# Side-chain chemistry in a minibinder for a DUF3052 domain-containing protein

The site considered here, on a DUF3052 domain-containing protein from Clostridium, posed a problem of mixed chemistry. Nonpolar side chains on a helix and neighbouring strands lay among arginines and acidic residues, so a binder had to cover greasy surface without leaving polar groups buried and unpaired. All structures and outcomes below came from computer prediction and may not reflect real binding.

Target sequence: MESTVYKKMRLKEGTSGVYLYAPEAYIDMAAEQDFVNFSEKDKYGFVHLFISSKKDYEDRIDEAISKLEDGGALWISYPKSDRKNKYDVNRDILFALTPEKDYIACSSVALDEIWAAMRFKKI

Starting binder, 84 residues: DDEEFRRLIREILELLREFERIVEELEEELEDVDEDMREQLEFFLEIIKSMLKNGSFTPEQLRTIYRVARKFYEIFIEEREEEQ

Modelled complex:
């Protein structure tokens, strides 16, 4: 997983960010780059939540929103289904879930072969 | 029930046609187009078409899709008018 994903996410250099429940490969990549500033704060311009199920979304979404600055970018990553791994969350399901929290999906990128990411904006 | 689903689907399809027409107009102009807004609109169209093709959603989910689609359309038109 390469730190160039932050440019694909169209983040500005120096953006304050936090990641939540991220896989080890993401954590390792995040630690080796300076494009996104992951220093601890109360609220962030970039919040990146990882989920592997609909239950994960339900359990974690309020925490992610609580860390987001007004006008900040909420990103949610989920694993892509394949022949061996079928997940109960995907792009279309997640798109239909976030409006209950007043967020709508507005773009997406692939992080790697396993993880997709969607960007959300507050309605 | 069955009539409600058909009505909501028709309304969503009409809104999608309007979105497609606007995207085509923006591509022909090729100036002053917010690239982020065009990408967001195209992304939104792709997802809604996928969801309609699947056809397995409740009336409440369909109403939610319509509300979000209409809201996104309104935001886009509002931003375009402000640039004028």
């Amino acid at each position: 997983m390469e730190s160039t994903v932050y440019k694909k996410m169209r983040l500005k250099e120096g953006t304050s960010g936090v990641y939540l429940y991220a896989p080890e490969a993401y954590i390792d990549m995040a630690a080796e780059q300076d494009f996104v500033n992951f220093s601890e704060k109360d609220k962030y311009g970039f919040v990146h939540l990882f989920i592997s199920s609909k239950k994960d979304y339900e359990d974690r979404i309020d925490e992610a929103i609580s860390k987001l600055e007004d006008g900040g970018a909420l990103w949610i990553s989920y694993p892509k289904s394949d022949r061996k791994n079928k997940y109960d969350v995907n792009r279309d399901i997640l798109f239909a879930l976030t409006p209950e929290k007043d967020y709508i999906a507005c773009s997406s990128v692939a992080l790697d072969e396993i993880w997709a990411a969607m960007r959300f904006k507050k309605i | 029930d069955d009539e409600e689903f058909r009505r909501l689907i028709r309304e969503i399809l009409e809104l999608l046609r309007e979105f497609e027409r606007i995207v085509e107009e923006l591509e022909e102009e090729l100036e002053d187009v917010d690239e982020d807004m065009r990408e967001q609109l195209e992304f939104f169209l792709e997802i809604i078409k996928s969801m309609l093709k699947n056809g397995s959603f409740t009336p409440e989910q369909l109403r939610t899709i319509y509300r979000v689609a209409r809201k996104f359309y309104e935001i886009f038109i509002e931003e375009r008018e402000e640039e004028q």

In the starting model, the binder's helix 2 ran past target F95 and the strand segment A105 to S108, with salt bridges to target R10 and R91. Its helix 3 rested against target P99, I104 and I123. Each mutant was built from, and compared with, the best design so far, called the template. All substitutions were in the binder.

## 1. D36E and F43A

The D36E, F43A mutant was predicted to bind the target far less strongly than the template. In helix 2, D36 had formed a salt bridge with target R10, while the F43 ring had covered target A105, C106, S107, S108 and M118. The mutant could not be placed reliably. Glutamate kept the charge whereas alanine removed the ring, making F43A the likelier cause, though the two were not separated.

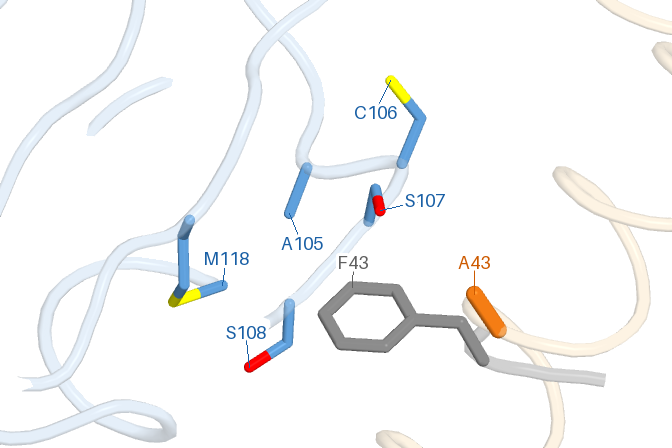
F43A beside target A105 to S108 and M118, with the old side chain gray, the new one orange and target residues blue, as in all close-ups. Throughout, dashed lines are the polar contacts of just the one model drawn; the text follows the consensus of the predictions, so the two can differ.

## 2. V68I

As for V68I, the binder ended up with about the same predicted affinity. Valine in helix 3 had lain against target P99 and I104, and isoleucine met the same partners. The nonpolar patch apparently accepted an extra carbon without rewarding it, and valine stayed.

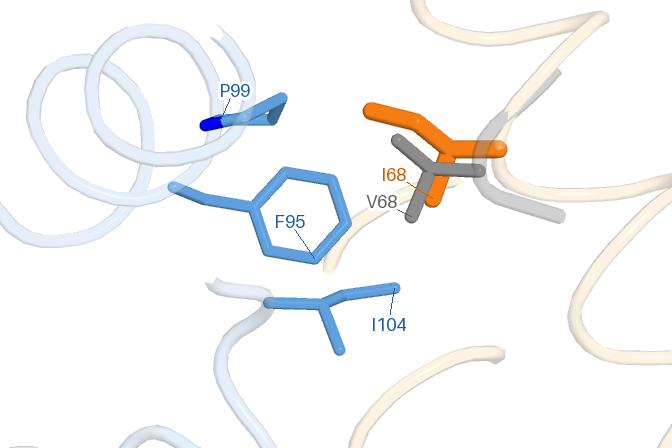
V68I with target F95, P99 and I104.

## 3. I47M

When introduced into helix 2, I47M had no clear effect on predicted binding. Methionine kept isoleucine's contacts with target R91 and F95 and also reached D92. Meanwhile binder F43 lost target M118, and binder M51 lost target D92. The flexible chain seemed only to redistribute contacts, and was not retained.

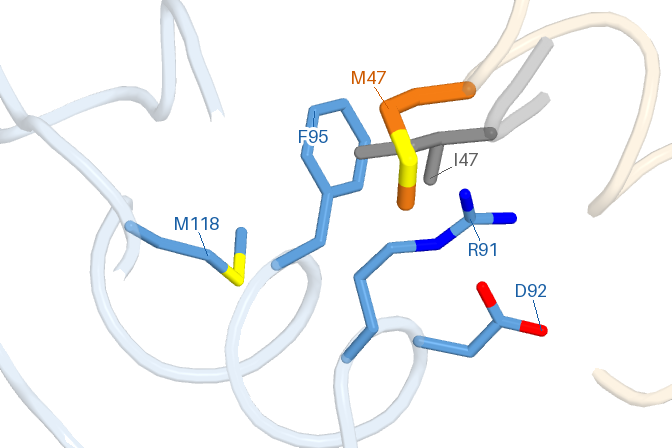
I47M among target R91, D92, F95 and M118.

## 4. I47F

Introducing I47F gave a decline in predicted binding. Where isoleucine had fitted against target R91 and F95, phenylalanine left the model unsure how the proteins met. A rigid ring may have been too bulky for a space to which methionine could adapt.

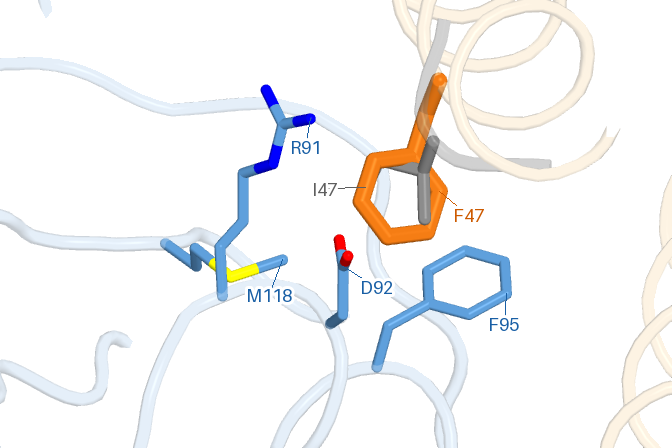
I47F with target R91, D92, F95 and M118.

## 5. E39K

The E39K mutant seemed, by prediction, to bind about as strongly as the template. Reversing this charge in helix 2 removed a salt bridge to target R10, and lysine found no lasting partner. Binder F43 also slipped from target M118. The bridge evidently contributed little, as is common for ion pairs exposed to water. The template was unchanged.

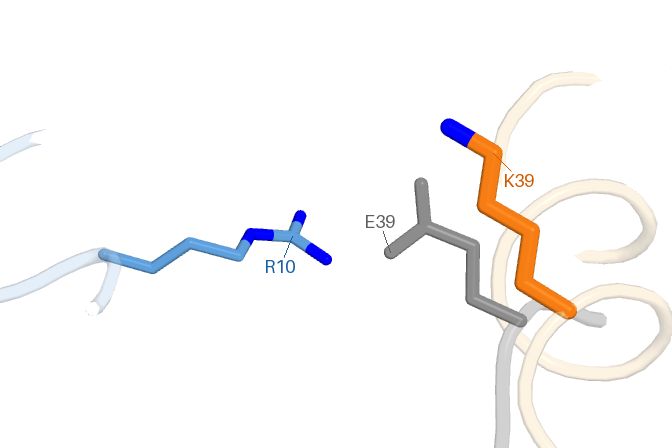
E39K near target R10.

## 6. T64S

With T64S, the binder was expected to bind about as well as before. Threonine in helix 3 had leaned on target P99, whereas serine, lacking the methyl group, only grazed it. That small nonpolar contact appeared dispensable, but removing it offered no advantage.

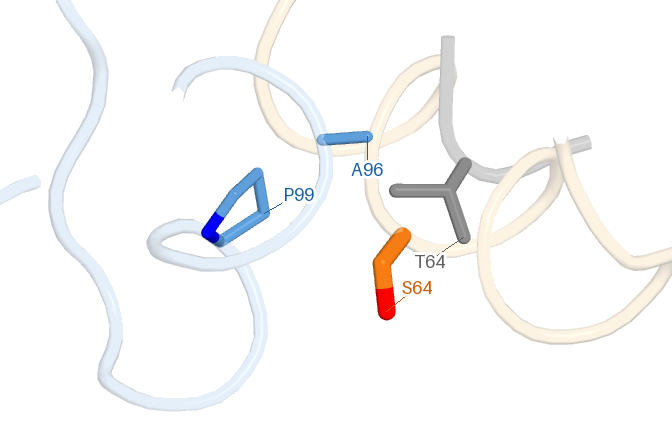
T64S beside target A96 and P99.

## 7. F44Q

In this binder, F44Q improved predicted binding to the target. The phenylalanine in helix 2 had rested against target F95, whereas glutamine formed a hydrogen bond to the backbone of target A105. A strand can present backbone groups that a phenyl ring cannot satisfy, and supplying an amide partner plausibly outweighed the loss of aromatic contact. This mutant became the template.

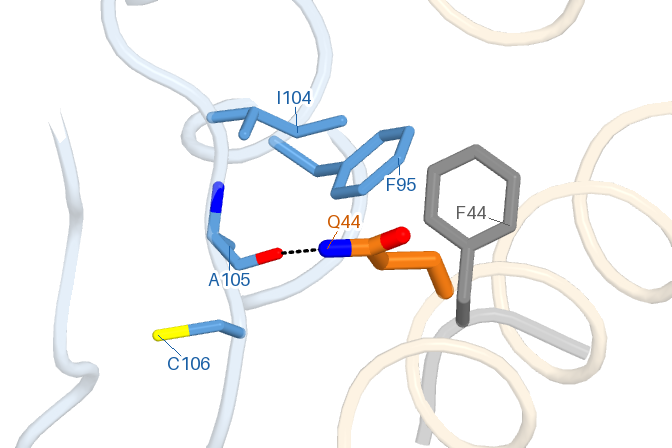
F44Q with target F95, I104, A105 and C106.

## 8. E39Y

Introducing E39Y produced no real shift in computed binding. The salt bridge to target R10 gave way to a contact between tyrosine and target S107. With acidic, basic and aromatic residues all faring alike, binder position 39 looked permissive. Glutamate remained.

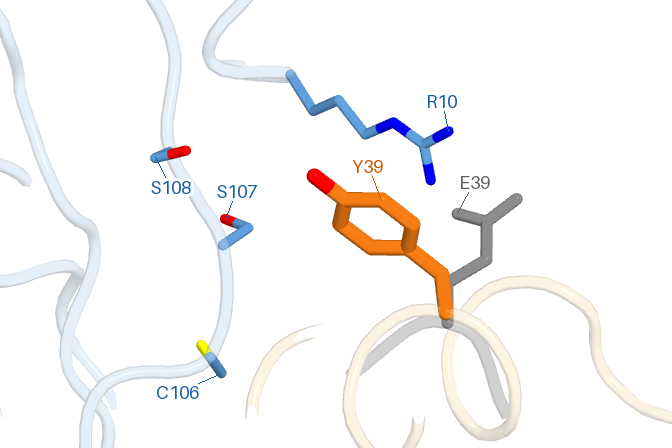
E39Y near target R10, C106, S107 and S108.

## 9. F43Q and E46Q

It appeared from the model that the F43Q, E46Q mutant bound far less strongly than the template. F43 had covered the target's A105 to S108 segment and M118, and E46, a turn further along helix 2, had paired with target R91. No dependable arrangement of the complex emerged. The amides removed both a broad nonpolar face and a charge, so either loss could have contributed.

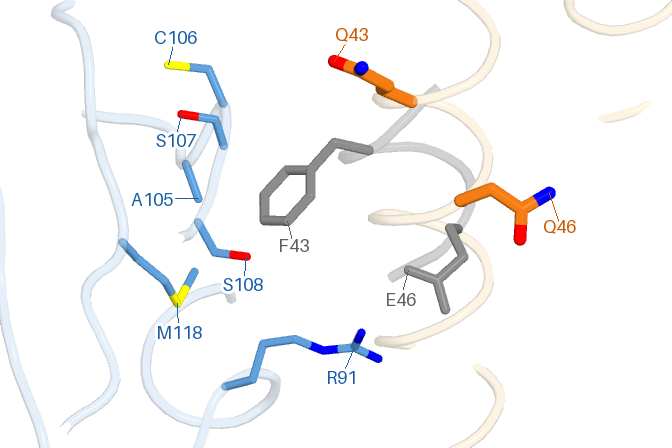
F43Q and E46Q laid onto the earlier design's pose, with target R91, A105 to S108 and M118.

## 10. K71M

As for K71M, predicted binding ended up much where it had been. Lysine in helix 3 had touched target I123, and methionine did likewise. The contact presumably depended on the flexible nonpolar stretch they shared rather than on charge. Lysine was kept.

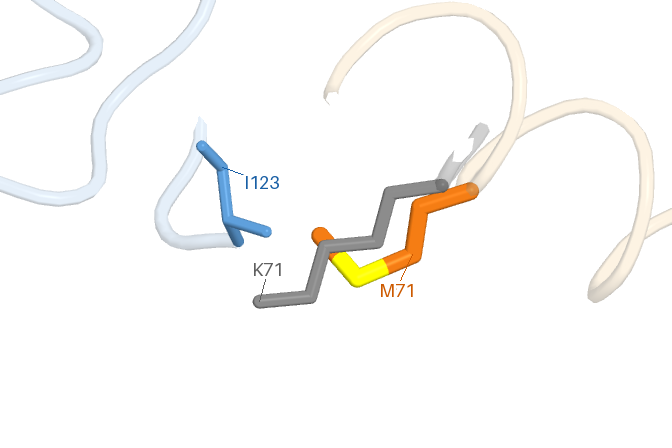
K71M against target I123.

## 11. I47T

When introduced, I47T strengthened modelled binding. In this template, isoleucine had touched target R91, D92 and F95; threonine kept R91 and F95. Binder D36 gained a salt bridge to target R119 and further contact with R10. Binder F43 exchanged target M118 for R91, and binder S50 lost its hydrogen bond to target D92.

A smaller, partly polar residue may have suited this border between charged and aromatic surface, consistent with methionine bringing no gain and phenylalanine a loss. T47 joined Q44 in the template.

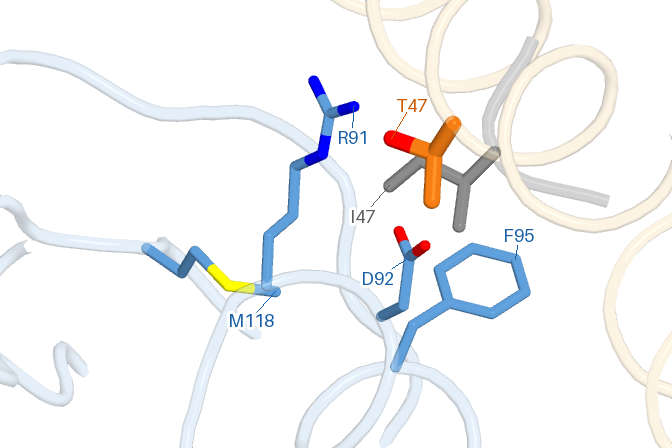
I47T among target R91, D92, F95 and M118.

## 12. K71F

Introducing K71F brought a drop in expected affinity. The ring retained lysine's contact with target I123 and added I104, while binder T64 and F72 gained target P99 and K121, respectively. However, binder Q44 lost target F95, binder V68 lost target P99, and binder E79 lost a salt bridge to target K121. Unlike flexible lysine or methionine, the ring may have made room for itself by disturbing its neighbours.

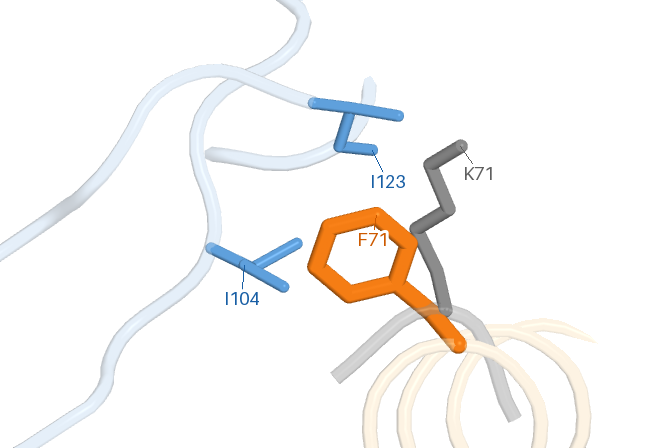
K71F with target I104 and I123.

## 13. I48F and V68W

The I48F, V68W mutant was computed to bind far more weakly than the template. I48 in helix 2 and V68 in helix 3 had both touched target F95, and neither replacement did. F48 had no consistent target partner, while W68 kept target P99 and I104 and reached I123. The salt bridge from binder E46 to target R91 also disappeared. The larger rings probably disrupted the fit around F95, though their separate effects were unknown.

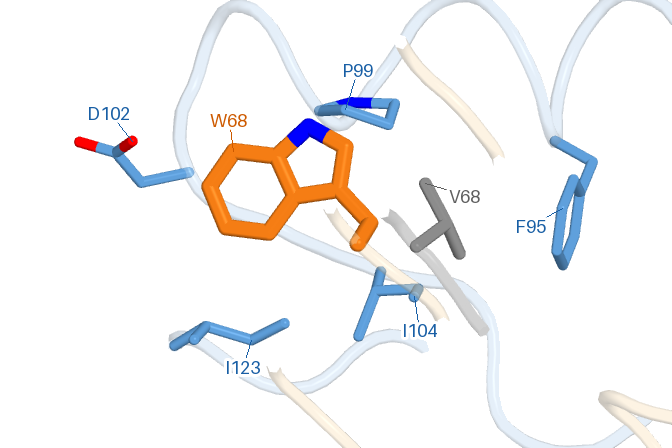
V68W with target F95, P99, D102, I104 and I123.

## 14. N54H

With N54H, the binder ended up binding worse in the prediction. Asparagine in helix 2 had only brushed target D92, and histidine made no sustained target contact. Binder E46 again lost its salt bridge to target R91. A subtle shift of the helix was possible, but the slight original contact did not explain the decline.

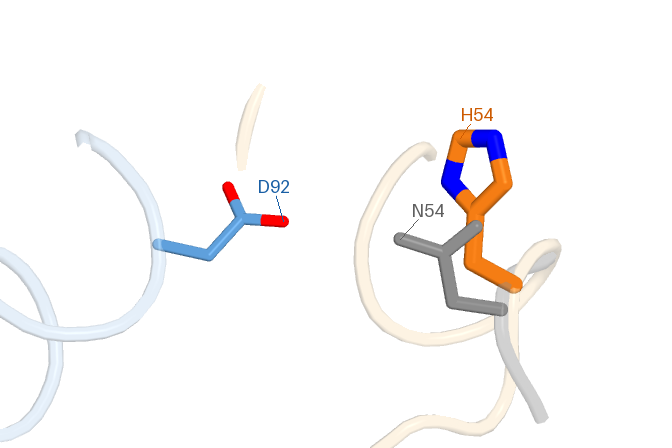
N54H near target D92.

## 15. F43I and K71Q

When introduced together, F43I and K71Q severely impaired predicted binding. F43 had spanned target R91, F95 and A105 to S108, and K71 had met target I123. The mutant had no well-defined docking position. Because position 71 had tolerated methionine, suspicion fell on F43I: branched isoleucine was nonpolar but lacked the ring's reach and flat face. Glutamine at 71 was not tested alone, however.

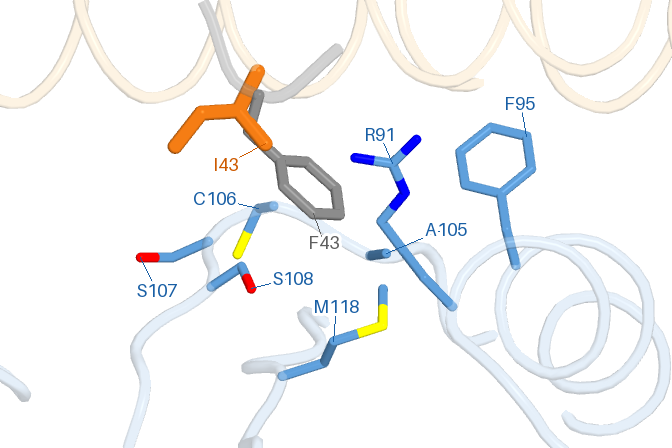
F43I with target R91, F95, A105 to S108 and M118.

## 16. F43A and E46A

Introducing F43A with E46A gave a steep decline in modelled binding. The truncations removed both the ring lying across target F95 and the strand, and the glutamate paired with target R91. Again the model settled on no reliable complex. Loss of F43 was common to this result and those of mutants 1, 9 and 15, which implicated the ring without isolating it.

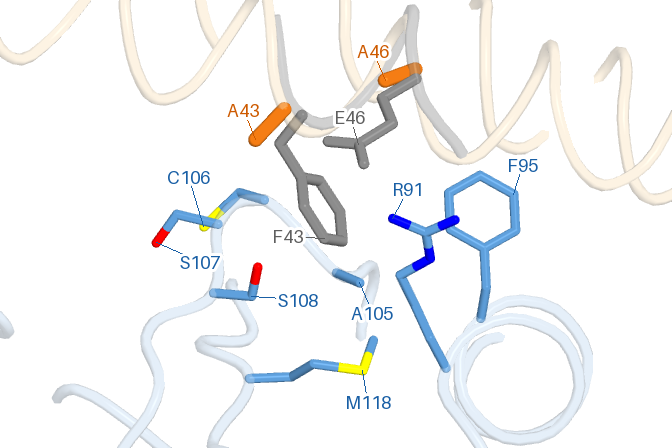
F43A and E46A laid onto the earlier design's pose, with target R91, F95, A105 to S108 and M118.

## 17. D36Y

The D36Y mutant seemed to match the template in predicted binding strength. Aspartate had formed salt bridges with target R10 and R119. Tyrosine lay against R10 and hydrogen-bonded to R119, while binder S50 regained its bond to target D92. A neutral aromatic residue apparently served these arginines as well as a carboxylate did. Aspartate stayed.

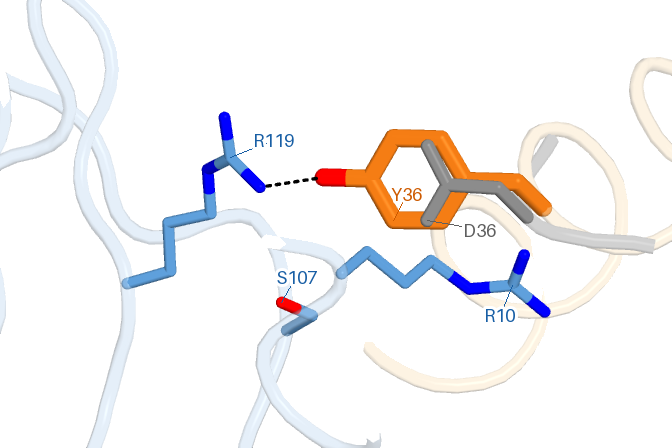
D36Y with target R10, S107 and R119.

## 18. S56E and A69L

As for S56E with A69L, the binder ended up with far better predicted binding. Loop position 56 made no regular target contact as either serine or glutamate. In helix 3, leucine reached target I104, which alanine had not. Binder T47 and F57 gained contact with target D92, and binder S50 hydrogen-bonded to it. Binder D36 lost its bridge to target R119 and some contact with R10, and binder V68 left target F95.

Leucine plausibly filled a nonpolar gap, while glutamate might have influenced the loop bearing F57. Neither could be credited alone, and both entered the template.

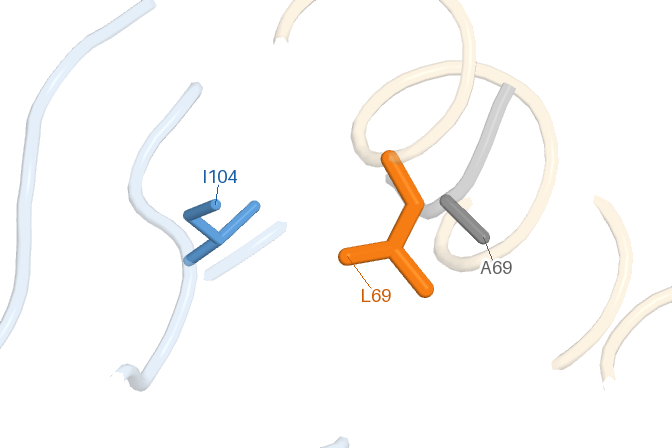
A69L beside target I104, with the old binder laid onto the new pose.

## 19. I48A

On its own, I48A greatly weakened predicted binding. Isoleucine had lain against target F95, whereas alanine no longer held any target contact. Binder T47 lost target D92, and binder F57 lost target D92 and I93. A salt bridge from binder D36 to target R119 and a hydrogen bond from T47 to target R91 appeared but did not compensate. Truncation probably left a cavity beside F95 and loosened the surrounding fit, so I48 was retained.

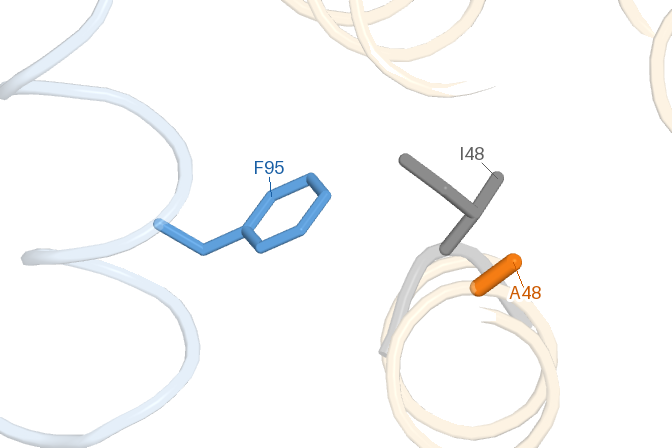
I48A beside target F95.

## The resulting design

The best design was mutant 18, carrying F44Q, I47T, S56E and A69L. It had a confidently modelled interface and was predicted to bind far better than the starting binder.

Final sequence: DDEEFRRLIREILELLREFERIVEELEEELEDVDEDMREQLEFQLETIKSMLKNGEFTPEQLRTIYRVLRKFYEIFIEEREEEQ

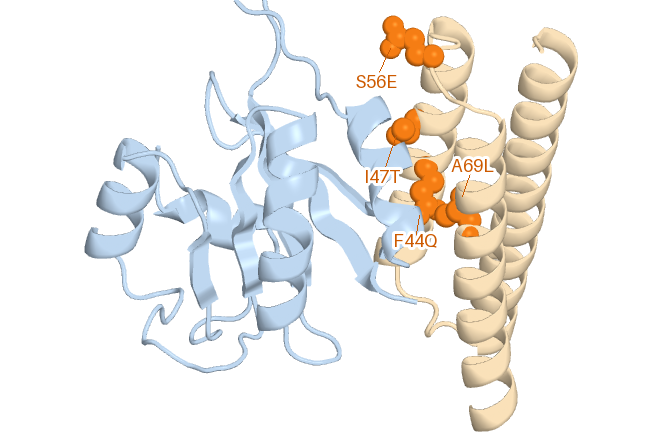
The whole final complex, with the target pale blue, the binder pale orange and side chains that differ from the start shown as orange spheres.

## What the target asked of a binder

The predictions favored a closely fitted nonpolar core around target F95 and I104. Binder I48 against F95 had the most direct support. Phenylalanine at binder position 43, spanning F95, the A105 strand and M118, also appeared central, although it was never changed alone. On helix 3, valine or isoleucine suited position 68, and leucine at 69 reached target I104 in the most favorable pair of substitutions.

Beside that core, the predictions favored polar side chains: glutamine at 44 to bond with the target's A105 backbone, and small threonine at 47 near target D92 and F95. In the final model, binder S50 and N54 also hydrogen-bonded to D92. A flexible lysine or methionine sufficed at 71, and the salt bridges from 36 and 39 were individually replaceable.

The changes to avoid, on these predictions, were shrinking I48 to alanine, giving up the F43 ring, placing histidine at 54, and putting aromatic bulk at 47, at 71, or at 48 and 68 together.